Researcher: The target is a DUF739 family protein from Limosilactobacillus mucosae.

Its sequence is: MDKKYDYSLLKGKMAEKGYTIKTLAESIGISRSALSLRLNQRTRSGFTQREMVQIANVLDINLDIISRYFFNFYVQKSVQNVRIKKG

The starting minibinder is: SEEERKEAIILLRNMAKSYRKSGLDPSAEDLIYVLEVASKGKDKELVNVYLDATARLYKEGKLSKEEVERVVEALDPSAEEARKVFEKEIN

Modeller: All structures and outcomes here are computed, not measured, and come from assessing the interface in predicted complexes.

Researcher: The first mutant changes the binder from N to Y at position 14, Y to S at 19, D to N at 30 and Y to W at 33. How does it fare?

Modeller: These positions span helices 1 and 2, and their contacts are unknown because the starting design has no reliable placement on the target. The mutant ranks worse. Its placement is also uncertain, so contacts cannot explain the drop.

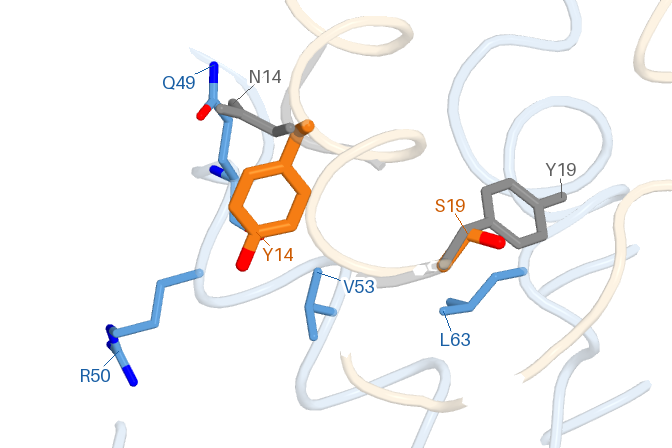
Binder N to Y at 14 and Y to S at 19, with the old binder overlaid on the new pose, old side chains gray, new ones orange, and target Q49, R50, V53 and L63 blue. Here and below, any dashes link polar atoms that lie close in one sampled model; the text follows the consensus of the predictions, so the two can differ.

Researcher: What about S to H at position 18?

Modeller: Binder S18, in helix 1, has no assignable partner. The ranking hardly moves, and histidine leaves the binder's position on the target unresolved.

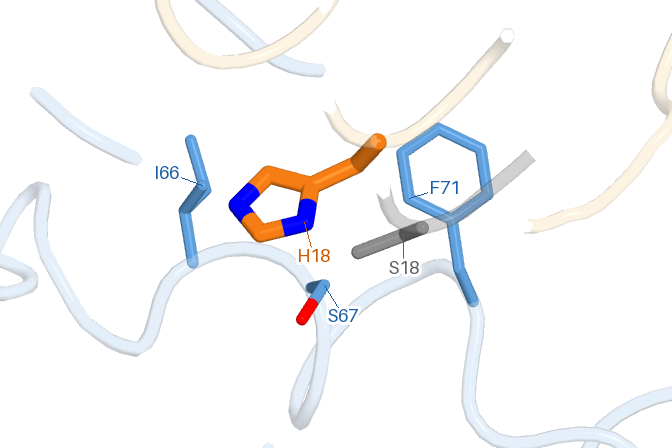
Binder S to H at 18, with target I66, S67 and F71.

Researcher: And S to Y at position 18, Y to W at 19, L to F at 24 and D to T at 30?

Modeller: The old residues lie in helix 1, the following loop and helix 2, with no dependable contacts. This combination underperforms the start in silico. Even with larger aromatic side chains, no convincing arrangement emerges, and the cause is unclear.

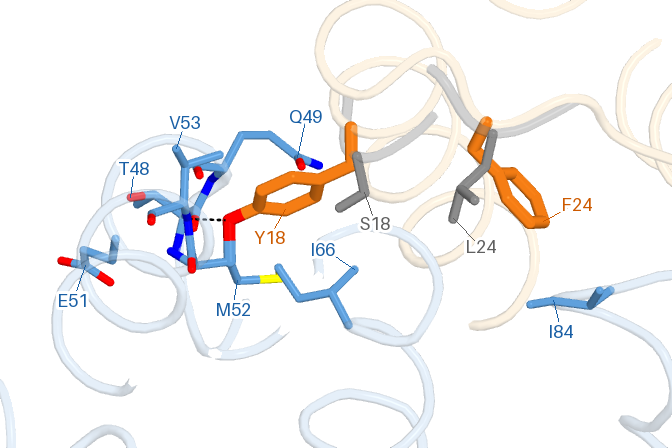
Binder S to Y at 18 and L to F at 24, with the old binder overlaid on the new pose near target Q49, M52, V53 and I66.

Researcher: How about I to T at position 10, L to E at 11, Y to W at 19 and L to V at 24?

Modeller: Again, these helix 1 and loop residues have no known partners. The mutant ranks below the start, which remains the best design so far. The complex is still too uncertain to suggest why.

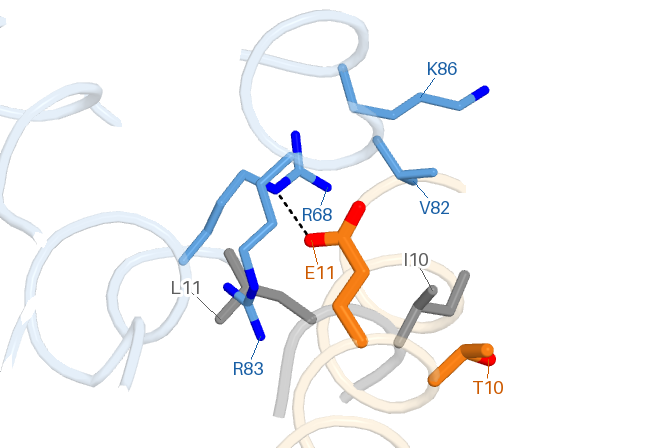
Binder L to E at 11 and I to T at 10, with the old binder overlaid on the new pose near target R68, V82, R83 and K86.

Researcher: What does L to M at position 11 do alone?

Modeller: Binder L11 sits in helix 1, without established contacts. This mutant ranks far better and becomes the best design so far. The binder now takes a credible position, with its M11 against target V53, A56, N57, L63 and I66. Methionine is longer than leucine, and that reach probably suits this largely hydrophobic patch.

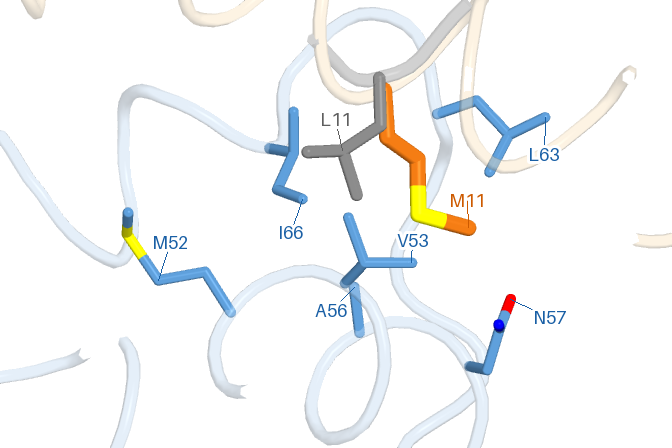
Binder L to M at 11, with target V53, A56, N57, L63 and I66.

Researcher: On that background, what about M to I at position 15?

Modeller: Binder M15, a helical turn further along, touches target M52, I66 and F71. Isoleucine outperforms it in silico by a wide margin and is carried forward. I15 keeps target M52 and F71 and exchanges I66 for Q49, while binder L24 gains target F71.

Some contacts disappear: binder M11 with target A56, binder L12 with target Q49, and the hydrogen bond from binder N14 to the backbone of target L63. The compact, less flexible isoleucine may seat the helix more favorably, though the contacts alone do not explain so large a gain.

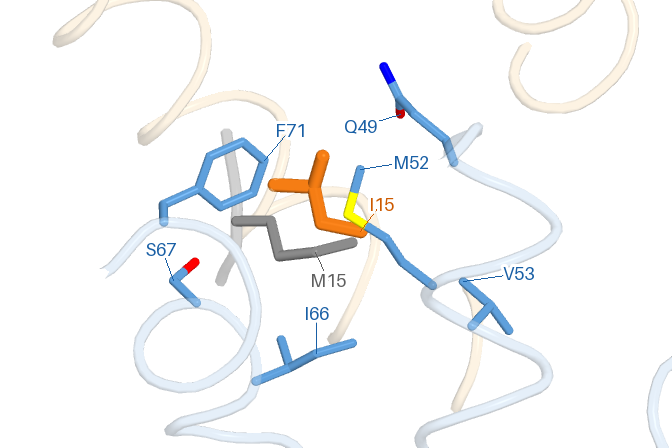
Binder M to I at 15, with target Q49, M52, I66 and F71.

Researcher: What happens with E to Q at position 7, I to K at 10, N to R at 14 and S to N at 22?

Modeller: All lie in helix 1. Binder E7 and I10 rest on target L63, binder N14 has a backbone hydrogen bond to target S67, and binder S22 touches target F73. The mutant ranks better, so all four substitutions are kept.

Binder R14 lies against target L63 and I66 and forms a salt bridge with D64. Binder K10 and N22 retain the old partners, while Q7 only grazes target N57 and L63. Elsewhere, binder M11 gains target A56 and N57, binder Y19 gains target M52, and binder S18 loses its hydrogen bond to target S67. Closer packing or the shift in charge could help, but no single substitution can take the credit.

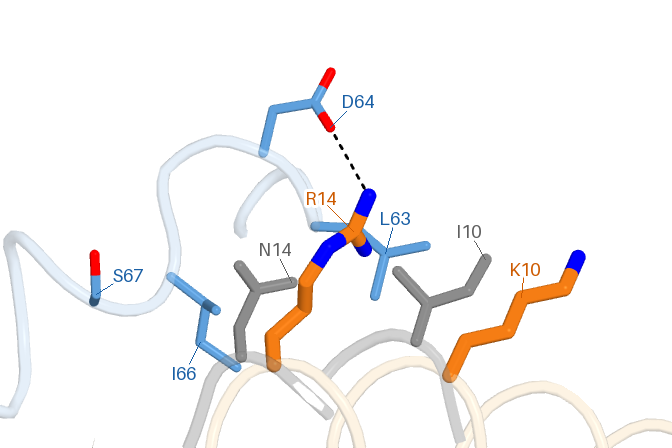
Binder N to R at 14 and I to K at 10, with target L63, D64, I66 and S67.

Researcher: And M to F at position 11?

Modeller: Binder M11 covers target V53, A56, N57, L63 and I66. The two designs rank about level, so methionine stays. Phenylalanine reaches the same residues except N57, suggesting that the patch accepts either a ring or a flexible chain, given enough hydrophobic reach.

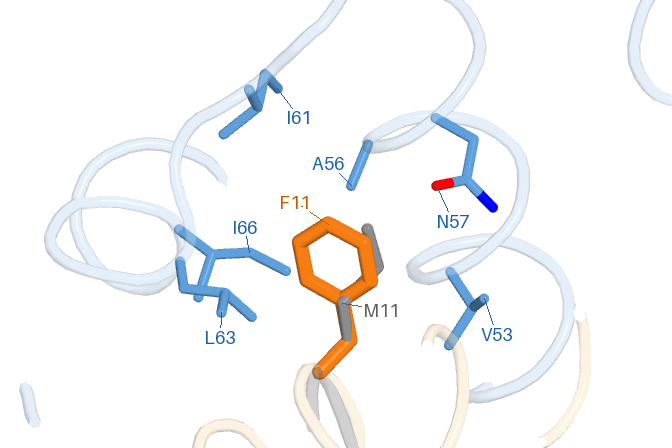
Binder M to F at 11, with target V53, A56, N57, L63 and I66.

Researcher: What about Y to A at position 33?

Modeller: Binder Y33, in helix 2, leans on target Q49 and R50. Alanine ranks far worse, and the binder can no longer be placed reliably. The tyrosine ring probably gives those long polar side chains a broad surface to rest against, which a methyl group cannot supply.

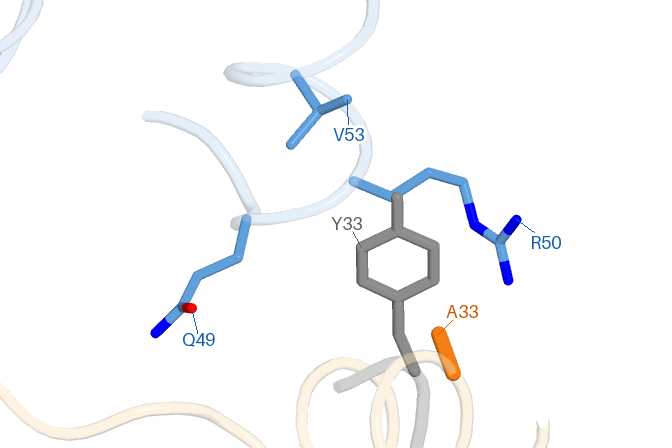
Binder Y to A at 33, overlaid on the earlier pose, with target Q49, R50 and V53.

Researcher: How does L to F at position 12 compare?

Modeller: Binder L12, in helix 1, contacts target V53. The mutant underperforms the best design so far in silico. Phenylalanine keeps V53 and adds target Q49, but binder Y33 loses Q49 and binder M11 loses target N57. The larger ring seems to gain its contact at the expense of important neighbors.

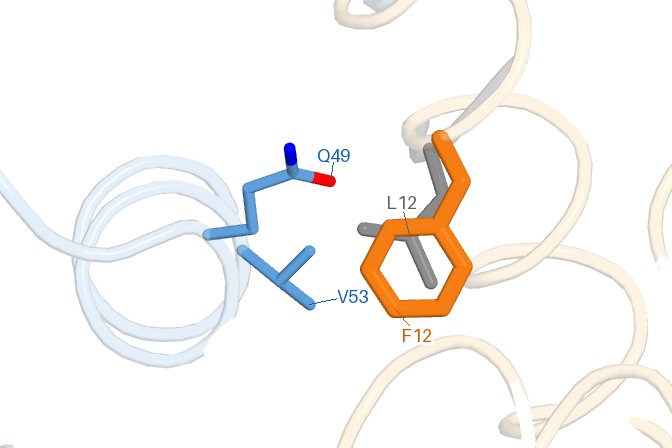
Binder L to F at 12, with target Q49 and V53.

Researcher: What about K to F at position 10, Y to I at 19, L to D at 24 and Y to D at 33?

Modeller: Binder K10 touches target L63, and binder Y19 meets target Q49, M52 and F71. The binder's loop residue L24 also rests on F71, and its Y33 on target Q49 and R50. The ranking falls steeply, and no trustworthy arrangement remains. Short, charged aspartates are probably poor replacements for large packing side chains. Losing Y33 might be enough, as the alanine mutant suggests, but these effects cannot be separated.

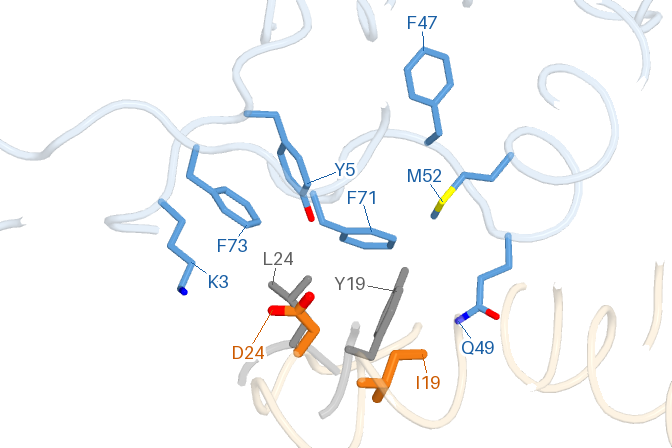
Binder Y to I at 19 and L to D at 24, overlaid on the earlier pose, with target Q49, M52, F71 and F73.

Researcher: And R to I at position 14?

Modeller: Binder R14 pairs with target D64 and lies along L63 and I66. Isoleucine performs much the same in silico, so arginine is retained. I14 touches only target L63, and binder M11 loses target N57. The salt bridge therefore looks dispensable, perhaps because pairing charges also costs them favorable interactions with water.

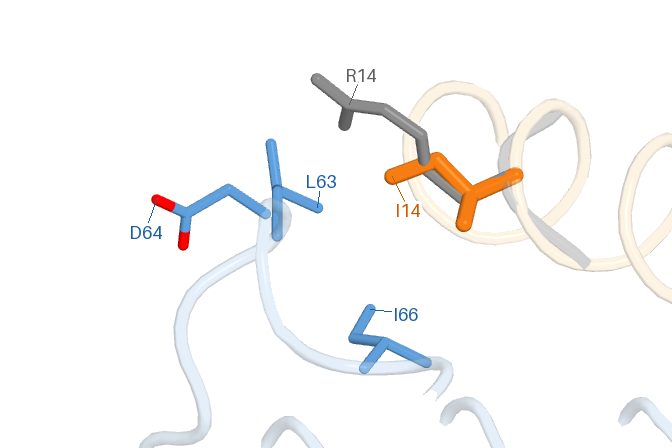
Binder R to I at 14, with target L63, D64 and I66.

Researcher: What does Y to F at position 19 do?

Modeller: Binder Y19 reaches from helix 1 to target Q49, M52 and F71. There is no appreciable change in rank, and tyrosine stays. Phenylalanine keeps Q49 and F71 while losing M52, which suggests that the hydroxyl adds little to what the ring provides.

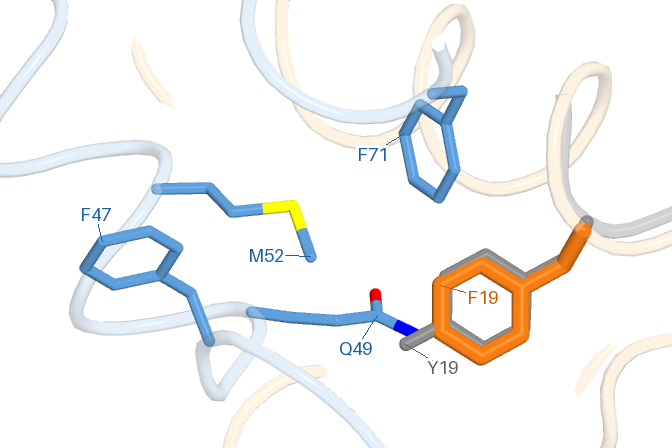
Binder Y to F at 19, with target F47, Q49, M52 and F71.

Researcher: How about E to D at position 29?

Modeller: Binder E29, in helix 2, just brushes target T48. The mutant roughly ties with the best design so far and is not adopted. Aspartate keeps the charge but makes no consistent target contact, so there was probably little to lose by shortening the side chain.

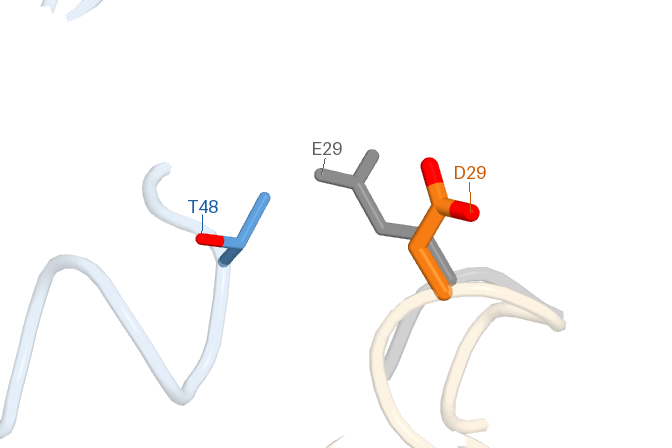
Binder E to D at 29, with target T48.

Researcher: And N to A at position 48?

Modeller: Binder N48, in helix 3, has no persistent contact with the target. The ranking is essentially unchanged, and asparagine remains. Alanine finds no partner either, as expected for a position outside the interface.

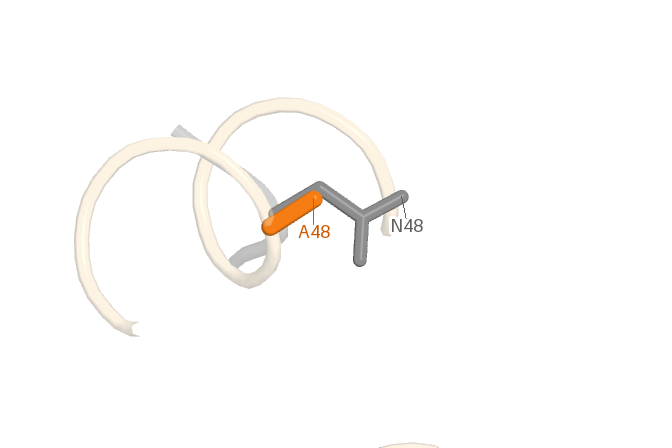
Binder N to A at 48, with no target residue near enough to draw.

Researcher: What about R to K at position 14?

Modeller: Binder R14 still has its salt bridge to target D64 and its packing against L63 and I66. Lysine ranks about equally, so arginine stays. K14 preserves all those interactions, presumably because it too carries a positive charge on a long aliphatic stem. Contact with target L63 is what arginine, lysine and isoleucine share here.

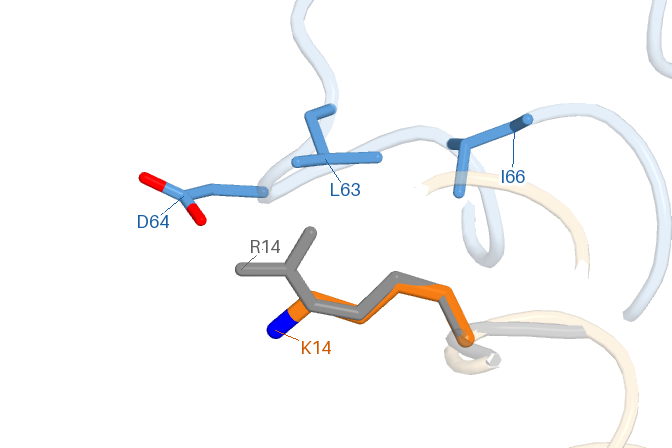
Binder R to K at 14, with target L63, D64 and I66.

Researcher: Which design is best overall?

Modeller: The one combining L to M at position 11 and M to I at 15 with E to Q at 7, I to K at 10, N to R at 14 and S to N at 22. It ranks far better than the start, and its interface is predicted with confidence.

Its sequence is: SEEERKQAIKMLRRIAKSYRKNGLDPSAEDLIYVLEVASKGKDKELVNVYLDATARLYKEGKLSKEEVERVVEALDPSAEEARKVFEKEIN

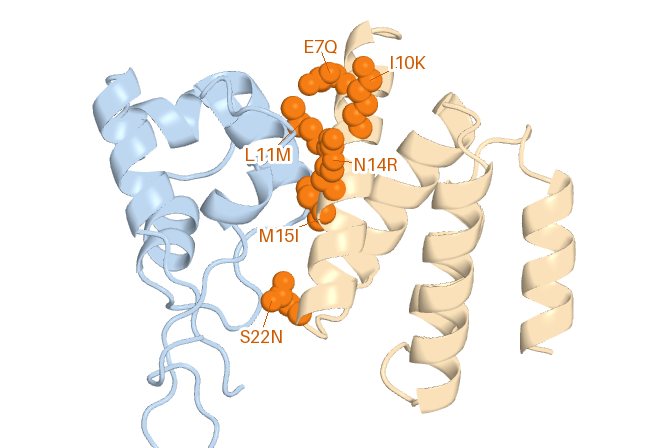
The whole final complex, with the target pale blue, the binder pale orange and side chains that differ from the start as orange spheres.

Researcher: What does this target want from a binder?

Modeller: The predictions favor a helix that covers the target's hydrophobic surface. At binder position 11, that means a far-reaching nonpolar side chain, methionine or phenylalanine, against target V53, A56, L63 and I66. At 15, they strongly prefer isoleucine to methionine beside target M52 and F71. Binder S18, Y19 and L24 also gather around target F71, with tyrosine or phenylalanine serving at 19, and binder N22 extends the interface to target F73.

They also favor tyrosine at binder position 33, against target Q49 and R50. Target Q49 is further surrounded by binder V34, D30, which hydrogen bonds to its backbone, and Y50, which also hydrogen bonds to it, although no mutant isolates their contributions. Binder position 14 accepts arginine, lysine or isoleucine, with no evident need for a salt bridge, and the substitutions at 29 and 48 matter little.

The predictions argue against shrinking binder Y33, crowding position 12 with phenylalanine, or replacing several packing residues at once in a way that puts aspartates at 24 and 33.